How does a nanobody grip a surface where greasy helical side chains lie beside exposed strands and a loop bearing polar and charged groups? Covering nonpolar surface pays, but every polar group taken out of water needs a new partner. That is the problem posed by this site on an archaeal V-ATPase subunit E.

The target sequence: MSLDEVKRKIIDLANEKACEIREEAAGHSSESERKYDDNIKKMLDSGRRRYIEGAKLQKERRMGVARVEARNRHLNAKQEIINEVIDEALSRILALSDEEYLGIMERLFAAANLPECECEVQISQADAKRITVEFLKSVEKQFSKDGKKVIFTLSKTQREDIRGGFVVKVGQIEMDCSLGTLIRMRRGELEREAAQILFGGQDAA

The starting nanobody: QVQLQESGGGLVQAGGSLRLSCAVSGITFSKFNMYWYRQAPGKQRELVAIITSRGRTLYADSAKGRFTISRDNTKNTVYLQMDNLKPEDTAVYYCNAGTVYYNYWGQGTQVTVSS

Predicted structure:
């Protein structure tokens, strides 16, 4: 499975979750926006141009603040949903069969720009039974066929700060090849895809 | 498009010094780790030095104490200062720019160290 295939699978799983969230949220969001607009119209209808210059200015300021606050809440909610979708996709990848998961790991190792030297591989505790010395030797063999001189050692130090993938250590240099880092590097792309599914139909006026 | 252009190679006597440069365009240079590799004729390519986006360095055993890698993010350039050069340092030197999943190579510059 190539890096593009890993990205596609992440996107597909995220899109599935996004659709579920979109369907749940659509009714609630529409009603909330309608009530907000109605309140604004009532405020406008109560205004009197001749005598309430101060009230007109205060209303304009309150409308501006309310629009900024509503936009900020909307953006925060979108970010929370996107994070939820991405976390779900990661959880589903971690729950794959050992064979499927190792296939993804082979592609991550192949795609990673690893220095051609001795690399210490650090993994999570959850992956300790799947990513073995035997597996790393098979990856070394693939690199050797491609003319890349990389030698792996499996660290006895397990990482608590990653959920899937690996970290490569060379001296004091760490290269974070975890699935979390892949997602963060591609976050803009994933956000646009998820936003299109979650919110694309709601932009139809 | 991404371009890496090495320069500063040439012929030098043993014990001499050279400074290699690699000018980089088409990427956000400050986010990339920079690498120097070398390949002597008939030999496998080998890592010489790394400088990370945050400025941490690592040297191959053959380069420690003699070579210094540095970077200038305002000029989008990585350097390799090579001192006390030996005939076994003769090789084509390649600049490499990468993040974890992106990888770009220069075309190389020849360094020849005469005895």
């Amino acid at each position: 499975m190539s890096l593009d295939e890993v990205k596609r699978k992440i996107i597909d799983l995220a899109n599935e979750k996004a659709c579920e969230i979109r369907e749940e949220a659509a009714g609630h969001s529409s009603e909330s926006e309608r009530k907000y607009d109605d309140n604004i119209k009532k405020m406008l209808d109560s205004g009197r141009r001749r005598y309430i210059e101060g009230a007109k200015l205060q209303k304009e300021r309150r409308m501006g603040v309310a629009r900024v606050e509503a936009r900020n809440r909307h953006l925060n909610a979108k970010q929370e949903i996107i994070n939820e979708v991405i976390d779900e996709a990661l959880s589903r990848i971690l729950a794959l069969s050992d064979e499927e998961y190792l296939g993804i790991m082979e592609r991550l190792f192949a795609a990673a720009n690893l220095p051609e030297c001795e690399c210490e591989v650090q993994i999570s505790q959850a992956d300790a039974k799947r990513i073995t010395v035997e597996f790393l030797k098979s990856v070394e063999k693939q690199f050797s066929k491609d003319g890349k001189k990389v030698i792996f050692t499996l660290s006895k130090t397990q990482r608590e700060d990653i959920r899937g993938g690996f970290v490569v250590k060379v001296g004091q240099i760490e290269m974070d090849c975890s699935l979390g880092t892949l997602i963060r590097m591609r976050r803009g792309e994933l956000e646009r895809e998820a936003a299109q599914i979650l919110f694309g139909g709601q932009d139809a006026a | 498009q991404v371009q890496l252009q090495e320069s500063g190679g040439g012929l030098v006597q043993a014990g001499g010094s050279l400074r290699l440069s690699c000018a980089v365009s088409g990427i956000t240079f400050s986010k990339f780790n920079m690498y120097w590799y070398r390949q002597a004729p008939g030999k496998q390519r080998e890592l010489v030095a790394i400088i990370t986006s945050r400025g941490r360095t690592l040297y191959a055993d053959s380069a420690k104490g003699r070579f210094t890698i540095s970077r200038d993010n305002t000029k989008n350039t990585v350097y390799l200062q090579m001192d006390n050069l030996k005939p076994e340092d003769t090789a084509v030197y390649y600049c490499n720019a990468g993040t974890v999943y992106y990888n770009y190579w220069g075309q190389g510059t020849q360094v020849t160290v005469s005895s």

All structures and outcomes here are model predictions, and none comes from an experiment. Numbering is sequential along each chain, with no antibody scheme. Every substitution is in the nanobody, and each mutant is compared with the parent sequence, the best design so far.

Problem: What is p.Tyr102Asn, in CDR3, likely to do to binding?

Solution: Likely enhance it. Tyr102 lies against target Met185 and Arg186 and hydrogen bonds to the arginine, whereas Asn102 only grazes target Asn113. Lost contacts do not explain a gain, though removing the ring may let the loop settle better. This mutant becomes the parent sequence.

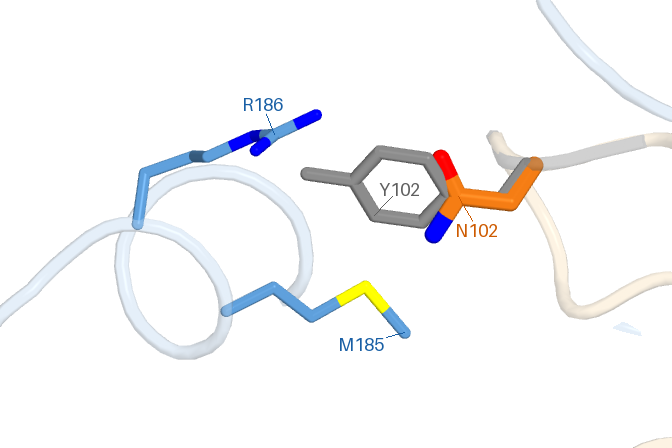
p.Tyr102Asn beside target Met185 and Arg186, with the old side chain gray, the new one orange and target residues blue. These views use one predicted model apiece and draw its polar contacts as dashes; the text counts only contacts that most of the models share.

Problem: How does p.Leu58Ile, in CDR2, compare with the parent sequence?

Solution: It probably underperforms by a wide margin. Leu58 rests on Val170 and Ile173 in the target's strands, but the mutant has no reliable predicted placement. Isoleucine is equally greasy, so its branching next to the backbone may be the trouble.

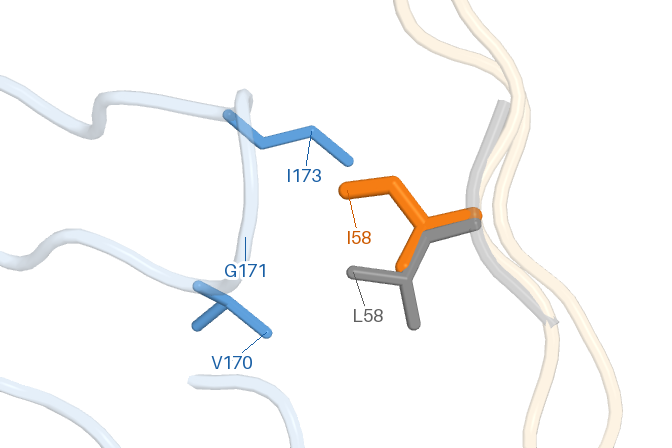
p.Leu58Ile overlaid on the parent's pose, with target Val170, Gly171 and Ile173.

Problem: What consequence do you predict from p.Tyr35Val, in CDR1, for target engagement?

Solution: Probably no change. Tyr35 only brushes target Asn113, Pro115 and Met175, and valine makes no lasting contact. The binder's Leu47 shifts from target Cys117 to Pro115, while a hydrogen bond to Asn113 passes from the binder's Asn96 to the Thr99 backbone. These exchanges may cancel, and the parent sequence stays.

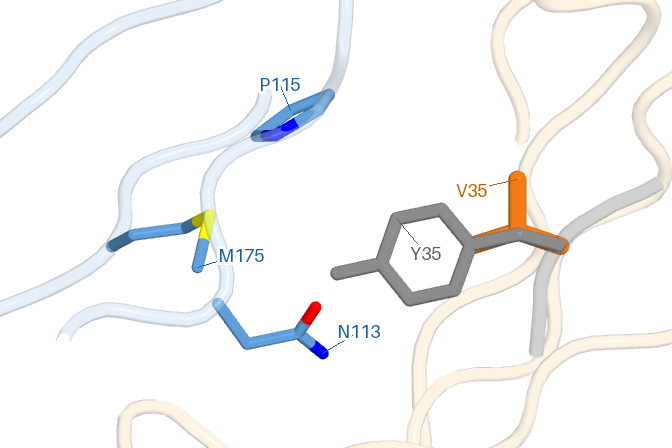
p.Tyr35Val with target Asn113, Pro115 and Met175.

Problem: If the CDR3 mutant p.Tyr101Ser were built, would it be expected to beat the parent sequence at binding?

Solution: Probably not; it would fall far short. Tyr101 nestles among target Leu3, Leu108, Ala111, Ala112, Cys177 and Leu182, hydrogen bonding to the Cys177 backbone. With serine, no dependable complex emerges. A small polar side chain presumably leaves this nonpolar pocket unfilled.

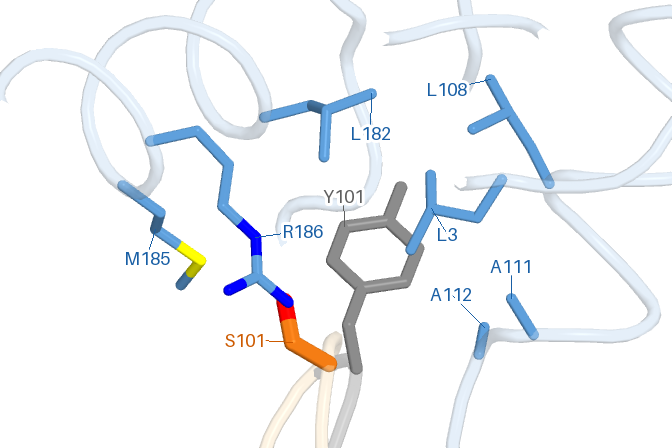
p.Tyr101Ser overlaid on the parent's pose, with target residues including Leu108, Ala111, Ala112 and Leu182.

Problem: Would p.Tyr35Glu in CDR1, together with p.Leu58Phe in CDR2, help or hurt the interaction?

Solution: Hurt, and badly, by prediction. The binder's position becomes uncertain, so nothing can be traced in place of Tyr35's light touch or Leu58's packing on target Val170 and Ile173. A charge near target Pro115 and Met175 could be costly, but we cannot separate the two substitutions.

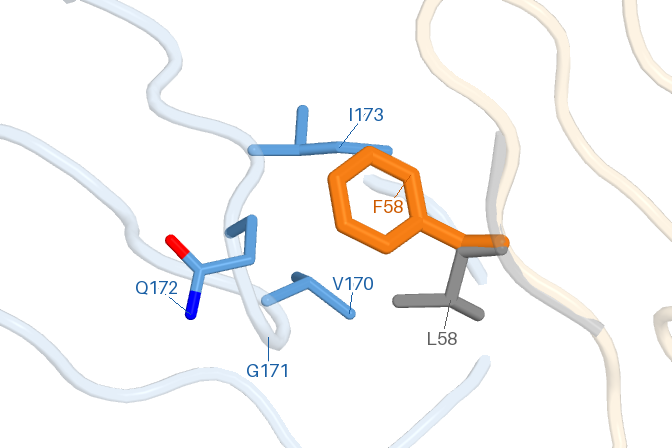
p.Leu58Phe overlaid on the parent's pose, with target Val170, Gly171, Gln172 and Ile173.

Problem: What are p.Tyr35Phe in CDR1 and p.Ile50Pro in CDR2 likely to do to binding together?

Solution: Likely diminish it greatly. Ile50 covers target Pro115 and Ile173, and the mutant finds no convincing fit. Proline lacks a backbone NH and could distort the binder's strand, a bigger disturbance than losing Tyr35's hydroxyl, though neither change is tested alone.

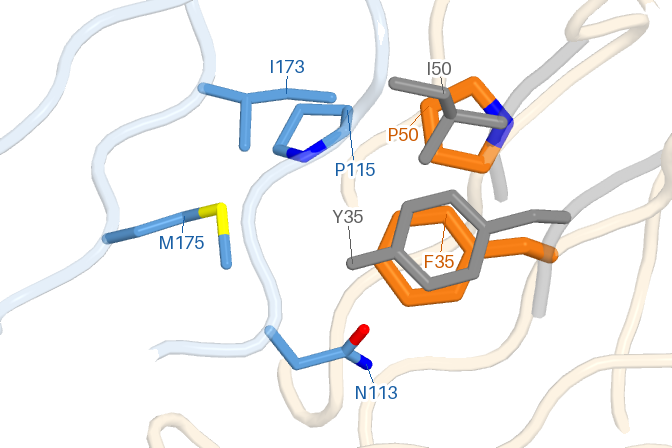
p.Ile50Pro and p.Tyr35Phe with target Asn113, Pro115, Ile173 and Met175.

Problem: How does p.Thr99Trp, in CDR3, measure up against the parent sequence?

Solution: It probably underperforms. Thr99 hardly meets target Asn113, while tryptophan reaches target Met185. The binder's Tyr35 and Val100 also pick up target Met175 and Thr181, respectively. Added contact does not explain a loss; perhaps the bulky ring strains the loop.

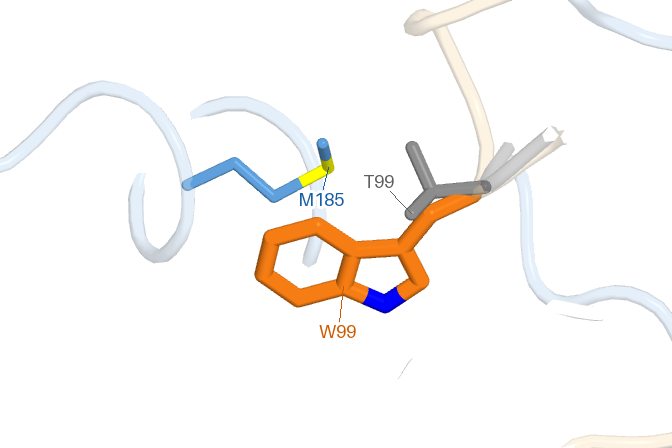
p.Thr99Trp with target Met185.

Problem: What follows for target engagement from p.Asn96His, at the base of CDR3?

Solution: Probably much weaker engagement. Asn96 hydrogen bonds to target Asn113, and histidine leaves the complex without a trustworthy arrangement. The p.Tyr35Val mutant loses that bond without apparent harm, so crowding by the ring is a plausible cause.

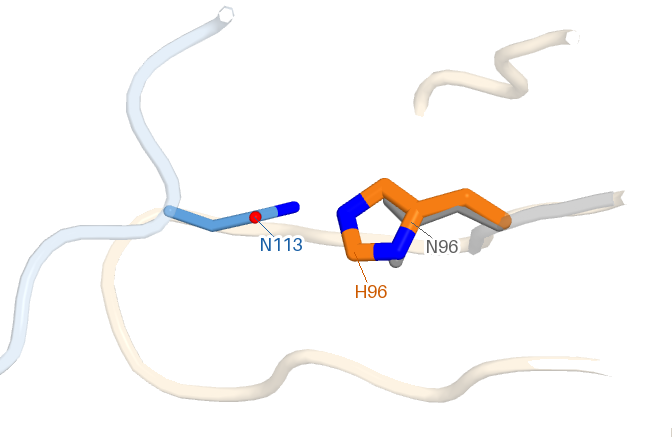
p.Asn96His overlaid on the parent's pose, with target Asn113.

Problem: Is a nanobody carrying p.Ala97Ser, in CDR3, predicted to bind better than the parent sequence?

Solution: Probably not; it would fall short. Both residues merely skim target Asn113, so the contacts offer no explanation. The added hydroxyl may sit poorly within the binder itself.

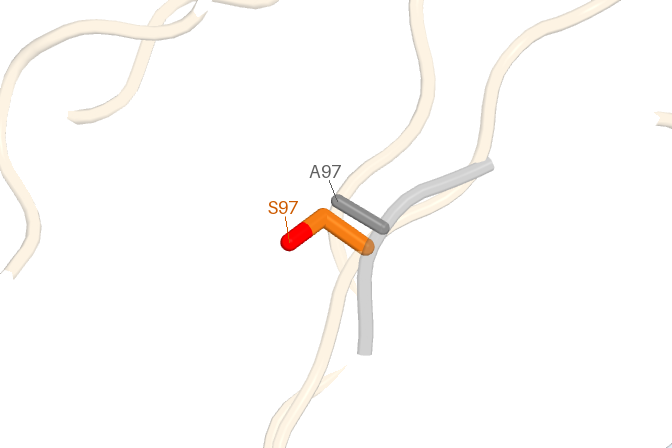
p.Ala97Ser, with no target residue near enough to draw.

Problem: Would p.Tyr101Phe, in CDR3, help or hurt the interaction?

Solution: Help, the prediction says. The ring keeps target Leu108, Ala111, Ala112, Cys177 and Leu182, trades Leu3 for Met185, and gives up the hydrogen bond to the Cys177 backbone. That bond may not repay the cost of burying a hydroxyl in so greasy a pocket. This mutant becomes the parent sequence.

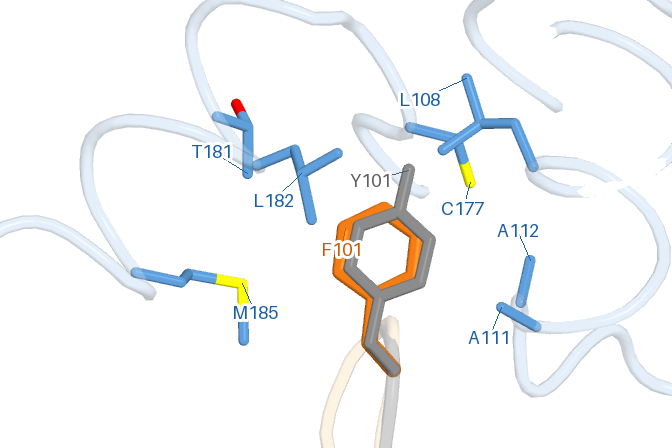
p.Tyr101Phe with target residues including Leu108, Cys177, Leu182 and Met185.

Problem: What is p.Ile50Leu, in CDR2, likely to do to binding?

Solution: Likely nothing. Leucine covers target Pro115 and Ile173 just as isoleucine does, suggesting that this patch accepts either aliphatic shape. The parent sequence keeps Ile50.

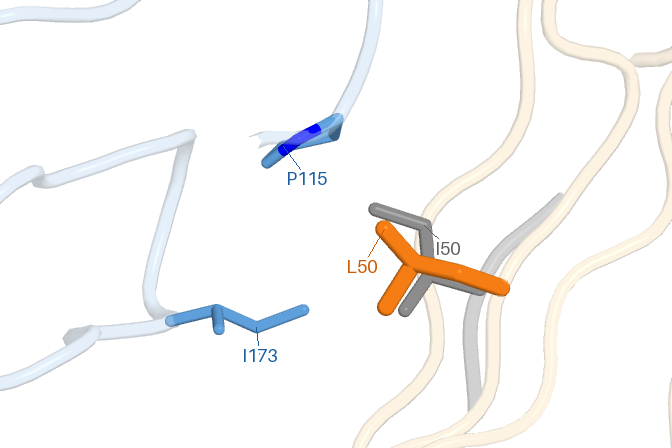
p.Ile50Leu with target Pro115 and Ile173.

Problem: How does p.Phe101Pro, in CDR3, fare against the parent sequence?

Solution: It probably underperforms severely. Where phenylalanine fills the pocket, proline only grazes target Ala111 and Arg186. The binder's Val100 also loses its backbone hydrogen bond to target Asn113 and its contact with Cys177. Binder Tyr35 gains a bond to the Asn113 backbone and packing against Pro115 and Met175, apparently too little to offset an empty pocket and a displaced loop.

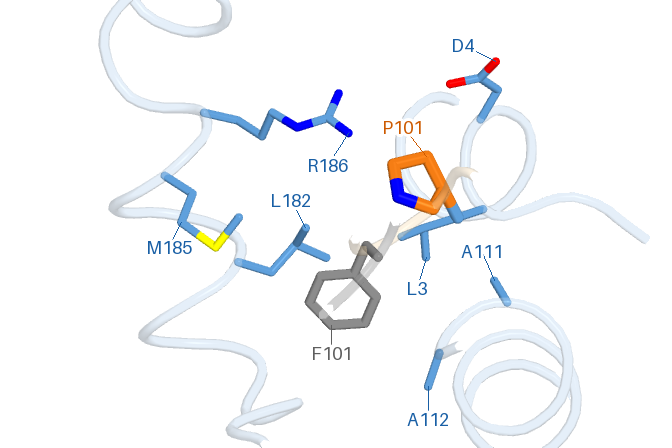
p.Phe101Pro with target residues including Ala111, Leu182, Met185 and Arg186.

Problem: What do you predict for target engagement when p.Thr57Val and p.Leu58Tyr enter CDR2 together?

Solution: Probably stronger engagement. Position 57 stays at the fringe of target Ile173. Tyr58 keeps target Val170 and swaps Ile173 for Gly171, whose lack of a side chain may let a flat ring lie close. The binder's Asn103 also gains a hydrogen bond to target Asn113. Neither substitution can claim the credit alone, and both enter the parent sequence.

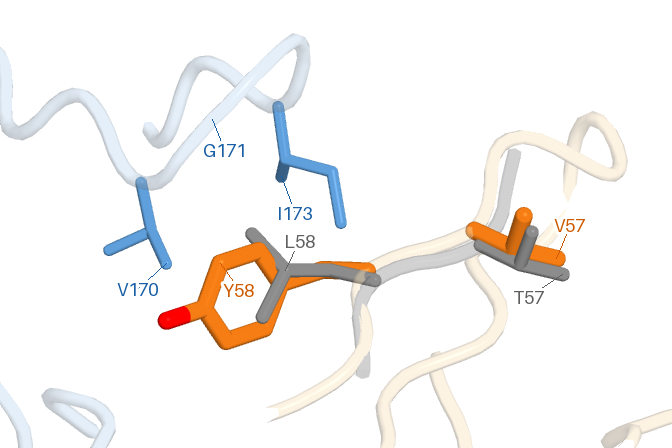
p.Leu58Tyr and p.Thr57Val with target Val170, Gly171 and Ile173.

Problem: Suppose we build p.Gly98Ser, in CDR3: would it be expected to outbind the parent sequence?

Solution: Probably not; it would come up short. Either residue scarcely reaches target Asn113, but the neighbors shift. Binder Tyr35 gains target Met175, binder Val100 gains target Ala112 and a backbone hydrogen bond to Asn113, and binder Phe101 loses target Cys177. Glycine may permit a loop shape that seats the ring better.

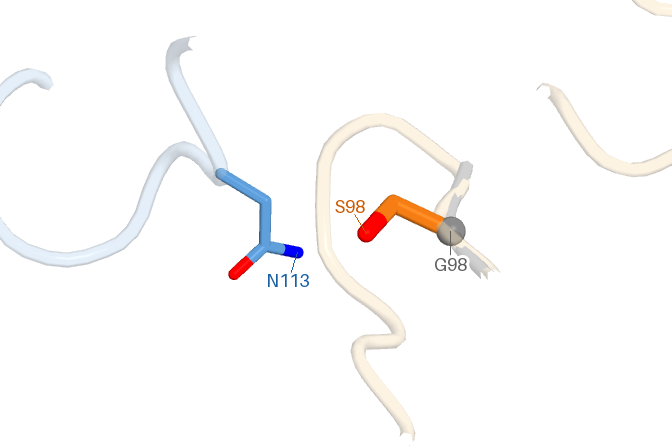
p.Gly98Ser with target Asn113.

Problem: Would p.Val100Asn, in CDR3, help or hurt the interaction?

Solution: Neither, really, as modelled. The backbone hydrogen bond with target Asn113 survives, while packing on target Cys177 gives way to a hydrogen bond with the target's Asp176 backbone. The trade looks even, and Val100 stays.

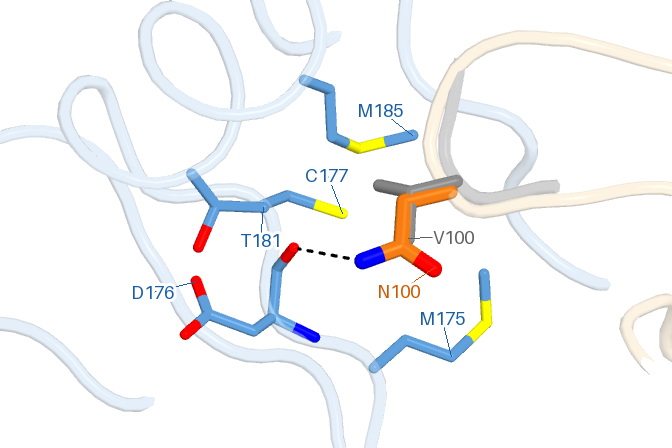
p.Val100Asn with target residues including Met175, Asp176 and Cys177.

Problem: What effect is p.Asn103Tyr, in CDR3, likely to have on binding?

Solution: Likely none. Tyrosine still leans on target Asn113 but loses asparagine's hydrogen bond to it. Binder Asn96 now supplies such a bond and binder Val100 meets target Asp176, which may compensate. Asn103 stays.

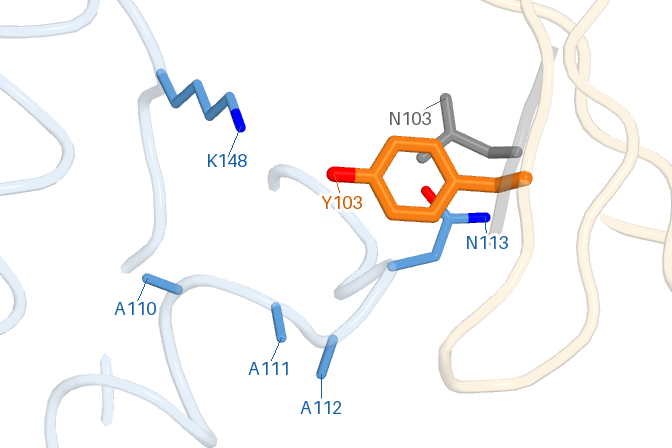
p.Asn103Tyr with target residues including Ala112, Asn113 and Lys148.

Problem: How does p.Val100Arg combined with p.Asn103Arg, both in CDR3, compare with the parent sequence?

Solution: It probably underperforms by far. Both original residues hydrogen bond with target Asn113, and the mutant cannot be placed with any certainty. Each position tolerates a neutral replacement, so long, charged side chains may be the difficulty, though either arginine could be responsible.

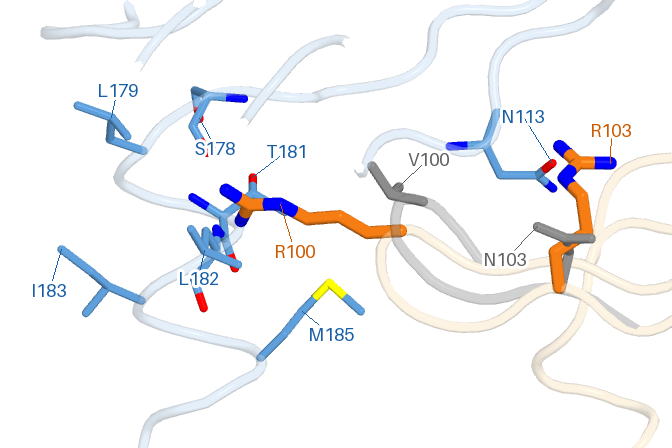
p.Val100Arg and p.Asn103Arg overlaid on the parent's pose, with target residues including Asn113, Thr181 and Met185.

The best design overall carries p.Thr57Val, p.Leu58Tyr, p.Tyr101Phe and p.Tyr102Asn. It is predicted to bind far better than the starting nanobody, with a confidently modelled interface.

Its sequence: QVQLQESGGGLVQAGGSLRLSCAVSGITFSKFNMYWYRQAPGKQRELVAIITSRGRVYYADSAKGRFTISRDNTKNTVYLQMDNLKPEDTAVYYCNAGTVFNNYWGQGTQVTVSS

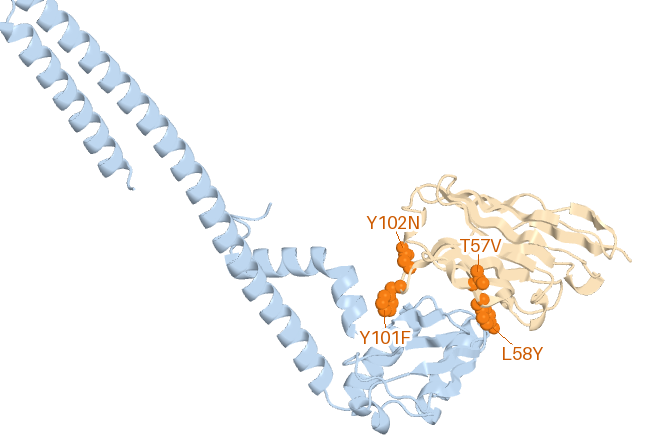
The final complex, with the target pale blue, the binder pale orange and side chains that differ from the start as orange spheres.

So what does this target want? The predictions favor a nonpolar aromatic ring at binder position 101, filling the pocket around target Leu108, Leu182 and Met185, with asparagine preferred to tyrosine next door at 102. They favor a CDR3 that hydrogen bonds with target Asn113, through the backbone at 100 and a neutral side chain at 103 or 96.

In CDR2, they favor isoleucine or leucine at 50 over target Pro115 and Ile173, and Tyr58, paired with Val57, over target Val170 and Gly171. Other binder contacts are present but untested: Thr52 on target Ile173, Leu47 on target Cys117, and Tyr37 and Arg45 holding target Glu116, the arginine by a salt bridge.

The predictions disfavor serine or proline at 101, isoleucine at 58, and enlarging Asn96, Ala97, Gly98 or Thr99. Glutamate at 35, proline at 50 and arginine at 100 or 103 are suspect too, though each appears only in a double mutant.